Designing an antibody against a Bradyrhizobium neutral endopeptidase

An arginine sits on a helix of our target, a neutral endopeptidase from Bradyrhizobium, placing a positive charge beside a hydrophobic patch. All the structures and binding effects we discuss come from computation, not measurement.

The target: MSDPVSTIFEKASVKQGTEMTEAILSIDAFIEGNNQRAPLQIIVFAPERTDQSEYACLVRAPSLLGPDKLIYGIDQEQAKSLAIGFVKRLLKDKRLVDGSGKALKF

The starting antibody Fv: VH: EVKLEESGGGLVQPGGSLKLSCAASGFTFSKYFMSWVRQTPDKRLELVAATRGRGSSAYYPDSVKGRFTISRDRAKNTLYLQMSSLKSEDTAMYYCTRGGVHFGQPFAYWGQGTLVTVSA VL: DIVMTQSQKFMSTSVGDRVTVTCKASQNIHFLLAWYQQKPGQSPKGLIYSADIRHSGVPDRFIGSGSGTDFTLTISNVQSGDLAEYFCQQGYSTPFTFGAGTKLELK

Here is the predicted structure of the unmutated complex.
């Protein structure tokens, strides 16, 4: 099961009373273009149960997305796979480099 | 095979009410984004109600908010749209839709539609 | 609301030609664009999702492309069965909104 990204809501990063779980993906890099490098930070958090029938991963990417997004799945593995797949798709057309300008592959 | 069959459309006067049904089969009903999308006579498409998961969470655009209610009956595998305070602008073909399993796919499957005509 | 603009209401073409339908979003929607085909007398049918991925059963001659604000649907080797109206739709922000449609006519 999947939801459109925009229906995942622009929530505060976590629910009140729920602790943030471990990151399952962390990218700290730069997007390179037109002889400039813009900082890029992306964090995908481990899936959390949101109700009886679904799980969600929080995706934080302030420079690309602004507010945090929730990616839902029917179980933990689907939510994780969809969240990582979303990030891969989001970065498809972008040139990523480290602080020295060396190309990164994701 | 995903199957969506709408019913309940008809002719109604302004201010009236109508309840649409969508019989669903071929998938686990409660796991999918589901919605009602209407097509007006000029062919424009507009989302008018949507729900995710168990149906406790619903979205409505301002054009119908407070007048339309989406709901589910899981035992019957049926999606509903309760429409009230109907206006001539609500005249349209109403489609039941189910989301897909990929990003950007909120209306992956469509029923055949049921016609609602609001006319004095 | 995000406005989706399909600047051509009608497009005329011939069997075997290549035609390109355009769609412009009023703000960045990244890759979250879908295309739908509606043949006369039928309901809309999902054609492309995520800007460039074909729905199951859709022939390879239908090619979606674009990101950000500018998107295209290219139909190569147009067939008589492609006579339909084509709608784009953004899935980035509620309300999800559609373009006004582009009707493809043969001749």
């Amino acid at each position: 099961m999947s939801d459109p990204v925009s229906t995942i809501f622009e929530k505060a990063s976590v629910k009140q009373g729920t602790e943030m779980t471990e990151a399952i993906l962390s990218i700290d890099a730069f997007i390179e273009g037109n002889n400039q490098r813009a900082p890029l930070q992306i964090i995908v958090f481990a899936p959390e149960r949101t109700d009886q029938s679904e799980y969600a991963c929080l995706v934080r990417a302030p420079s690309l997305l602004g507010p945090d997004k929730l990616i839902y799945g029917i179980d933990q593995e689907q939510a994780k796979s969809l969240a990582i797949g979303f990030v891969k798709r989001l970065l498809k057309d972008k040139r990523l480099v480290d602080g020295s300008g060396k190309a990164l592959k994701f | 095979e995903v199957k969506l069959e709408e019913s309940g459309g008809g002719l109604v006067q302004p201010g009236g009410s109508l309840k649409l049904s969508c019989a669903a089969s071929g998938f686990t009903f409660s796991k999918y984004f589901m919605s009602w999308v209407r097509q007006t006579p000029d062919k424009r498409l507009e989302l008018v109600a949507a729900t995710r998961g168990r149906g406790s969470s619903a979205y409505y655009p301002d054009s119908v908010k407070g007048r339309f209610t989406i709901s589910r009956d899981r035992a019957k595998n049926t999606l509903y749209l309760q429409m009230s305070s109907l206006k001539s602008e609500d005249t349209a073909m109403y489609y039941c839709t189910r989301g897909g399993v990929h990003f950007g796919q909120p209306f992956a499957y469509w029923g055949q539609g049921t016609l609602v005509t609001v006319s004095a | 609301d995000i406005v989706m603009t399909q600047s051509q209401k009608f497009m005329s073409t011939s069997v075997g030609d290549r035609v390109t339908v355009t769609c412009k979003a009023s703000q960045n929607i990244h890759f979250l664009l879908a295309w739908y085909q509606q043949k006369p007398g039928q309901s809309p049918k999902g054609l492309i999702y995520s800007a460039d991925i074909r729905h199951s059963g859709v022939p390879d001659r239908f090619i979606g492309s674009g990101s950000g604000t500018d998107f295209t649907l290219t139909i190569s080797n147009v067939q008589s069965g492609d006579l339909a109206e084509y709608f784009c739709q953004q899935g980035y922000s509620t309300p999800f909104t559609f373009g006004a449609g582009t009707k493809l006519e043969l001749k």

Numbering is sequential along each chain. Antibody residues are marked heavy or light, and all others are the target's. That arginine, R89, meets light F31, light S50 and light D52. Heavy F103 leans on the same helix, while heavy R52 pairs with target D3 and E54. Each trial modifies the current lead, initially this Fv.

With heavy R54H, would the antibody hold the target more firmly? Prediction: no, about as firmly as before. Arginine hydrogen-bonds to target Q52, whereas histidine, in a shifted pose, bonds to S53 and makes a backbone hydrogen bond with D51. The polar exchange looks even, and we keep the starting design.

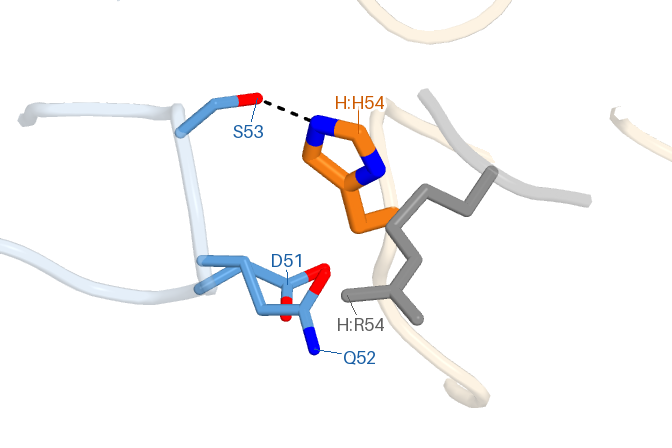
Heavy R54H beside D51, Q52 and S53, with the old side chain gray, the new one orange and target residues blue. Only one of the repeated predictions is pictured each time, with dashes for its possible hydrogen bonds; the text goes by what most predictions agree on, which may be fewer bonds.

Do you think heavy R52F with light S50W binds more firmly than the current lead? Prediction: no, far less firmly. Phenylalanine cannot reproduce the salt bridges to target D3 and E54, and tryptophan may crowd the place where serine makes a backbone hydrogen bond with R89. No reliable complex emerges, so both explanations are inferences.

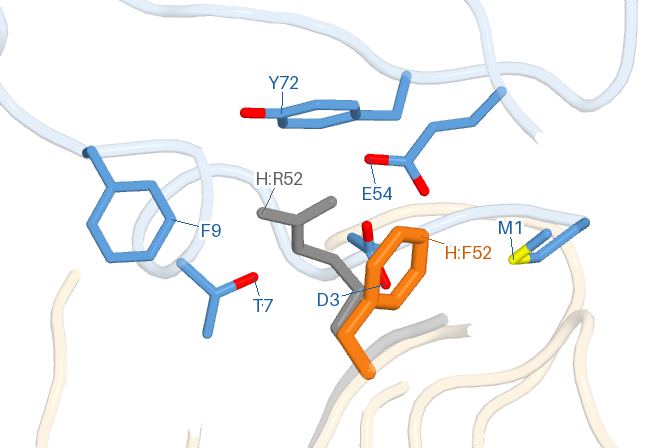
Heavy R52F, overlaid on the earlier pose, near target D3, E54 and Y72.

Should we worry that heavy K31T with light H30Q wrecks binding? Prediction: no, binding should improve. Threonine keeps lysine's contact with target I74, and glutamine, like histidine, bonds to the L64 backbone and rests against L64 and L90. The pose moves, and heavy G53 gains a backbone hydrogen bond with E54. We cannot divide the credit, and both substitutions enter the current lead.

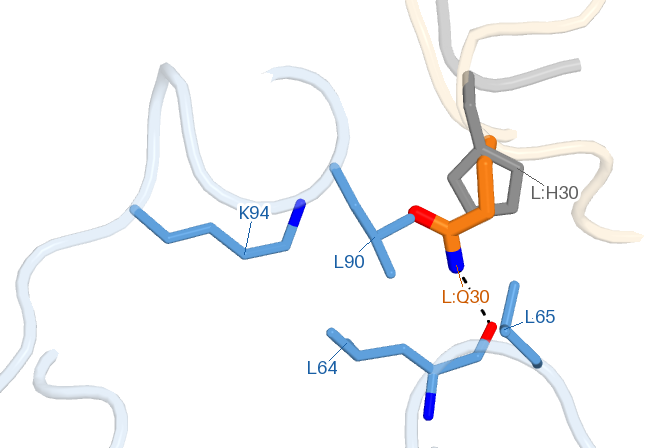
Light H30Q among target L64, L65, L90 and K94.

Would heavy T28H give a firmer hold? Prediction: no, much the same. Threonine lies against target D3, which histidine only grazes. Heavy T31 also loses I74, and heavy G53 its bond with E54, suggesting that neither contact is essential. Threonine stays.

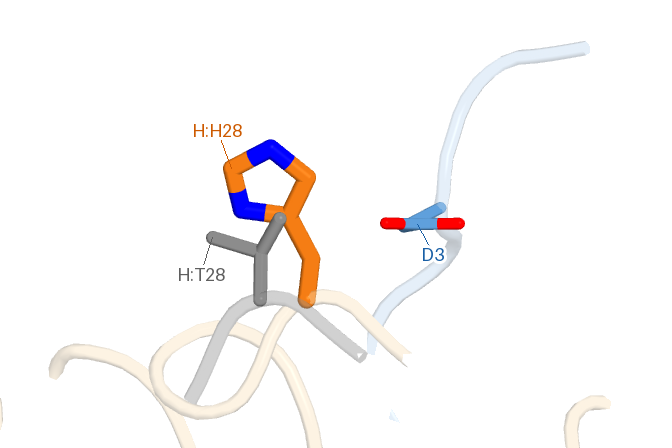
Heavy T28H next to target D3.

Does reversing one substitution, light Q30H, while adding light S93E leave the target more firmly bound? Prediction: no, about as firmly. Histidine retains glutamine's contacts and adds target L65, while glutamate turns a glancing contact with K69 into a salt bridge. Lost backbone hydrogen bonds, heavy G53 to E54 and light Y92 to K69, may offset this. Neither substitution is kept.

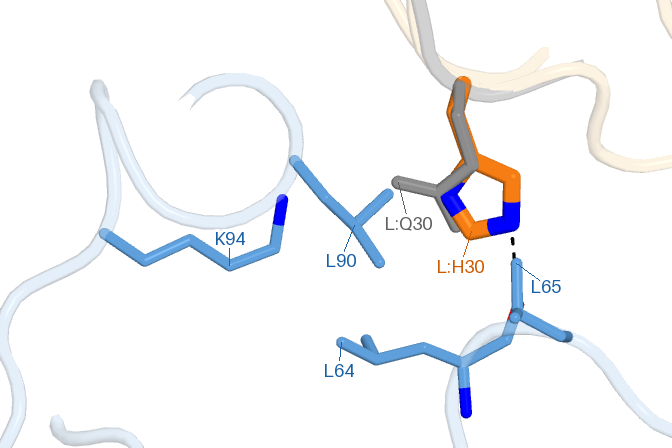
Light Q30H among target L64, L65, L90 and K94.

Could heavy R52I, light D52Y and light Y92I together spoil binding? Prediction: yes, severely. They remove side chains that form salt bridges with target E54, R89 and K92, plus a ring resting on L65. Losing so much charge pairing is a plausible cause, but the variant has no dependable pose to check.

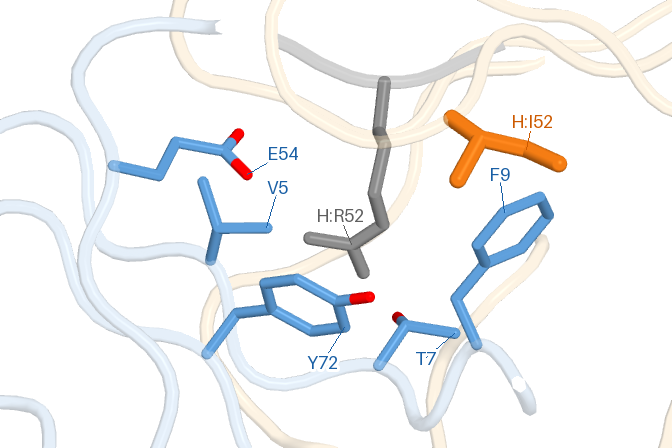
Heavy R52I, overlaid on the earlier pose, near target F9, E54 and Y72.

With heavy R52L and light G91K, would the grip tighten? Prediction: no, it loosens greatly. Leucine cannot replace arginine's charge at target E54, and lysine may not fit where glycine skims I8. The bound arrangement is uncertain, and either substitution could be responsible.

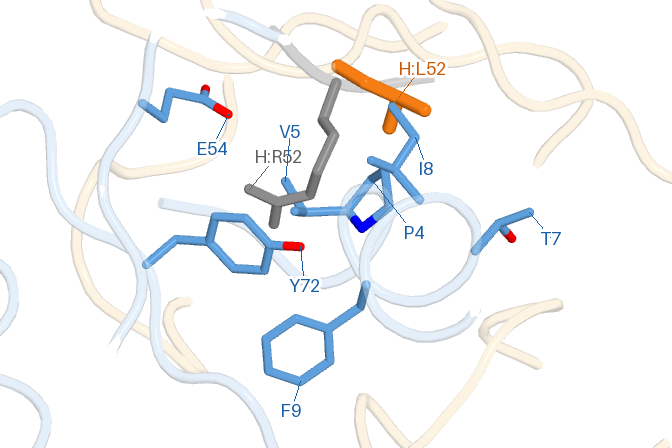
Heavy R52L near target F9, E54 and Y72.

What do you expect of heavy R52N with heavy G53H: firmer binding? Prediction: no, far weaker. Asparagine is shorter than arginine and cannot form its salt bridge with target E54, while histidine may distort the loop where glycine bonds to that same residue. No trustworthy pose settles the matter.

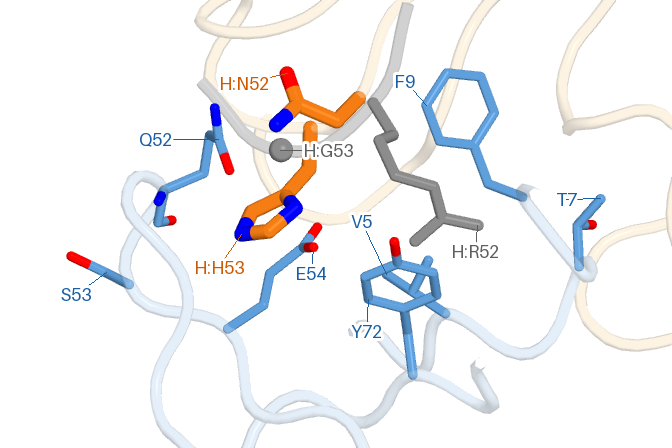
Heavy R52N and heavy G53H, overlaid on the earlier pose, near target S53, E54 and Y72.

Is heavy F103Y a threat to binding? Prediction: no, it should strengthen it. Phenylalanine lies against target G85 and F86. Tyrosine lies against L82 and F86 and hydrogen-bonds to the F86 backbone. Its hydroxyl probably adds a polar anchor while the ring still covers the hydrophobic helix face. This becomes the current lead.

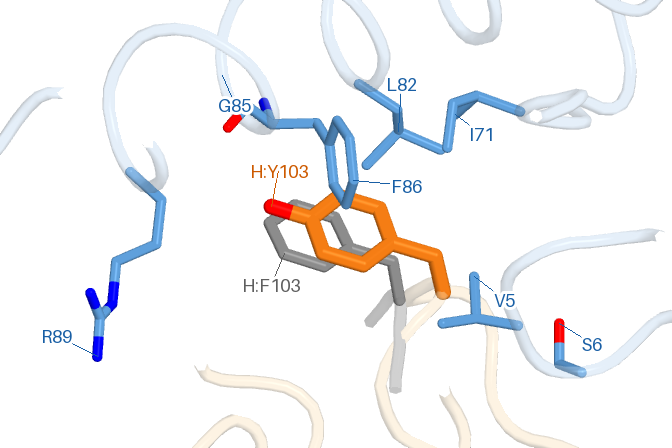
Heavy F103Y beside target L82, G85 and F86.

Would heavy G53P make the antibody hold more firmly? Prediction: no, less firmly. Glycine brushes target D51, S53 and E54, and proline only E54. Although new contacts appear elsewhere, heavy F33 loses T7 and light Y92 loses its backbone bond with K69. Proline's rigid backbone may suit this loop poorly.

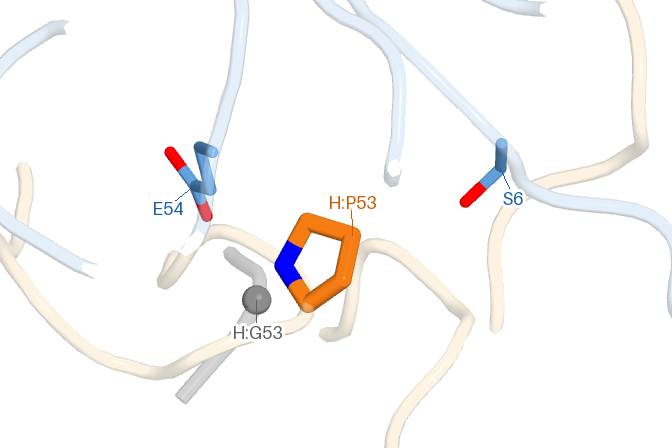
Heavy G53P near target S6 and E54, with the old antibody overlaid on the new pose.

Does light F31L bind more firmly than the current lead? Prediction: no, far less firmly. Phenylalanine spans target F86, R89 and L90, but leucine reaches only R89. The pose shifts, and heavy F33 leaves T7. Hydrophobicity alone apparently cannot replace the broad ring.

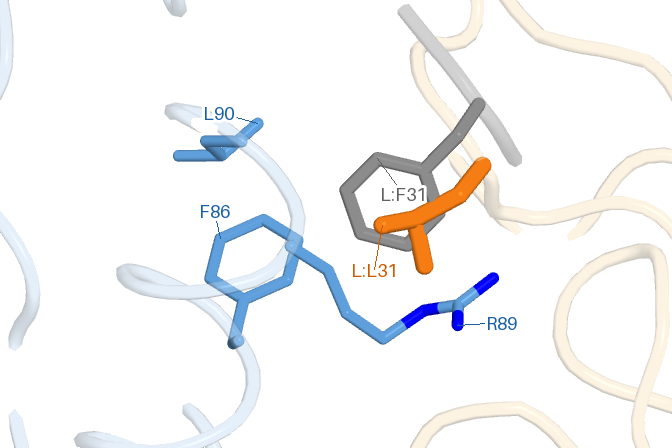
Light F31L facing target F86, R89 and L90.

Should heavy G104D, light S93N and light T94V together concern us? Prediction: yes, binding worsens. Asparagine turns serine's faint contact with target K69 into a hydrogen bond, but valine loses threonine's slight touch on I8, and neither glycine nor aspartate steadily engages the target. The antibody repositions, parting heavy F33 from T7. These contacts identify no single culprit.

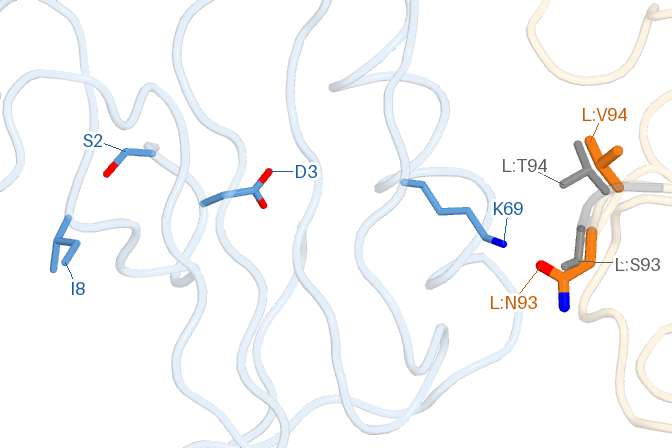
Light T94V and light S93N with target I8 and K69.

Would light F31I secure the target more firmly? Prediction: no, much less firmly. Isoleucine also keeps only target R89, giving up F86 and L90, and heavy F33 again loses T7 as the pose changes. Two aliphatic replacements now point to the value of a flat aromatic surface.

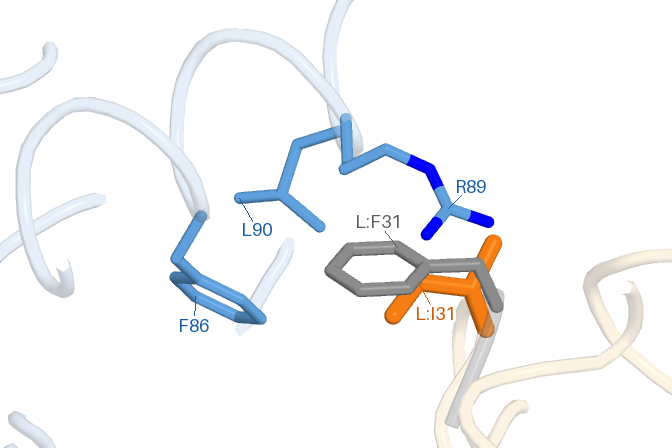
Light F31I facing target F86, R89 and L90.

Do light F31D, light G91Y and light F96N together improve on the current lead? Prediction: no, binding is far weaker. Polar side chains replace the rings covering target F86, R89, L90 and I8, and tyrosine adds bulk where glycine has no steady contact. Lost hydrophobic packing is a likely cause, though the complex cannot be placed reliably.

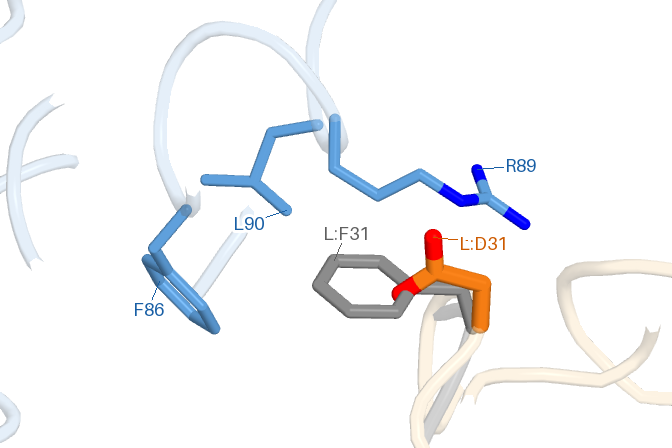
Light F31D, overlaid on the earlier pose, facing target F86, R89 and L90.

Might heavy S30R with heavy R52H wreck binding? Prediction: no, it seems about unchanged. The new arginine loses serine's faint contact with target S53. Histidine keeps Y72 but gives up F9 and the E54 salt bridge. In the shifted pose, heavy Y103 gains a backbone bond with T7, heavy F33 leaves T7, and light D52 loses K92. Those two salt bridges thus appear dispensable in this setting. Neither substitution is kept.

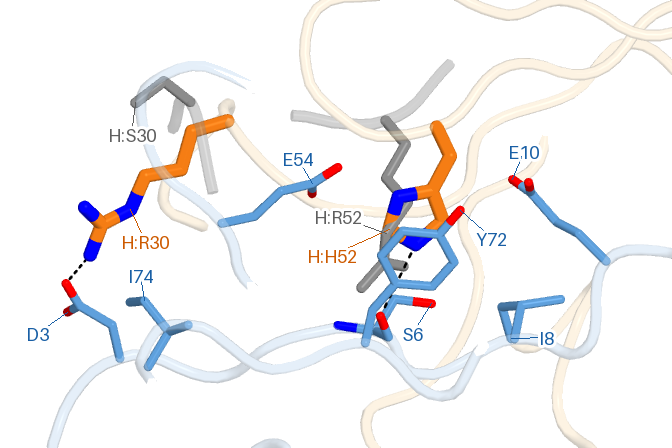
Heavy R52H and heavy S30R with target E54, Y72 and I74.

With heavy F33M, heavy R52S and heavy S57T, would the hold be firmer? Prediction: no, far weaker. Of the ring's partners, target T7, I8 and F9, methionine keeps only I8. In the altered pose, serine meets M1 instead of F9, Y72 and E54. Threonine gains F9 and Q52, apparently too little compensation.

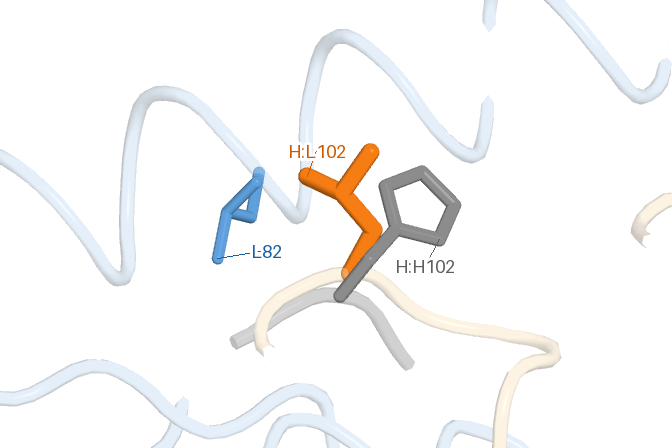
Heavy F33M and heavy R52S near target M1, I8, F9 and E54, with the old antibody overlaid on the new pose.

Do you think heavy T31S, heavy V101S and light Y92F leave the target more firmly bound? Prediction: yes, more firmly. Heavy S101 settles against target P4, whereas valine only grazes L82. Heavy S31 remains peripheral. Light F92 loses tyrosine's hydrogen bond to the L65 backbone but keeps its packing there and its backbone bond with K69. The P4 contact may help, but no substitution is tested alone, and all three are kept.

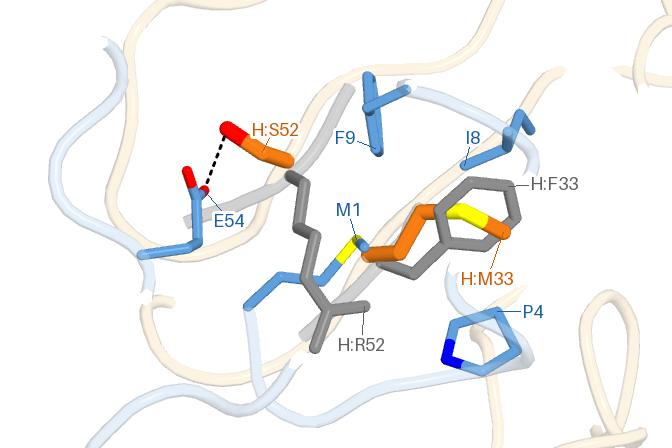
Light Y92F beside target L64, L65, G66 and K69.

That design is the best of the run, and is predicted to bind far better than the start. It carries heavy K31S (by way of threonine), heavy V101S, heavy F103Y, light H30Q and light Y92F.

Its sequence: VH: EVKLEESGGGLVQPGGSLKLSCAASGFTFSSYFMSWVRQTPDKRLELVAATRGRGSSAYYPDSVKGRFTISRDRAKNTLYLQMSSLKSEDTAMYYCTRGGSHYGQPFAYWGQGTLVTVSA VL: DIVMTQSQKFMSTSVGDRVTVTCKASQNIQFLLAWYQQKPGQSPKGLIYSADIRHSGVPDRFIGSGSGTDFTLTISNVQSGDLAEYFCQQGFSTPFTFGAGTKLELK

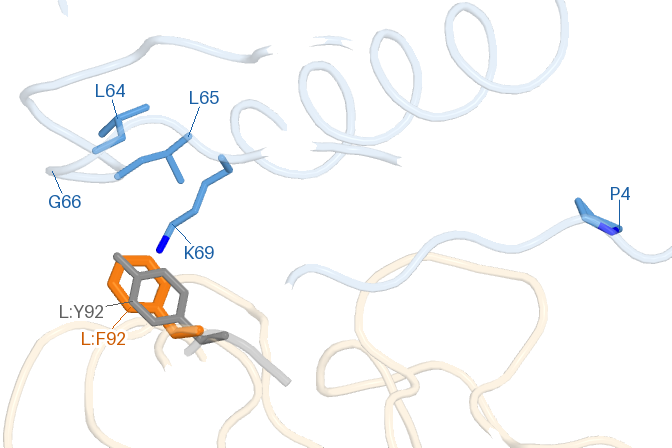
Light Y92F, as carried in this design, with target P4, L65 and K69.



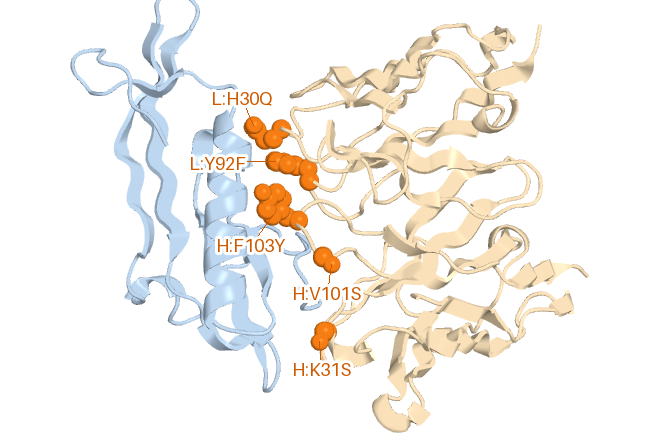
The final complex, with the target pale blue, the antibody pale orange and side chains that differ from the start as orange spheres.

So what does this target want? The predictions favor aromatic rings against its helix: light F31 across F86, R89 and L90, and heavy Y103, whose hydroxyl can reach the backbone, at G85 in the final model. Around them, the favored design keeps acidic light D52 opposite R89 and K92, polar light Q30 at the L64 backbone, light F92 on L65, and small heavy S101 at P4. Heavy F33, heavy Y59 and light F96 gather around target F9. These supporting positions are never tested alone.

Heavy R52, facing E54 and Y72, is the safest choice at its position. Histidine is tolerated in one combination, while every other replacement, always accompanied by further substitutions, fares far worse. The predictions argue against aliphatic replacements for light F31, proline in place of heavy G53, and removing several aromatic or charged contacts at once.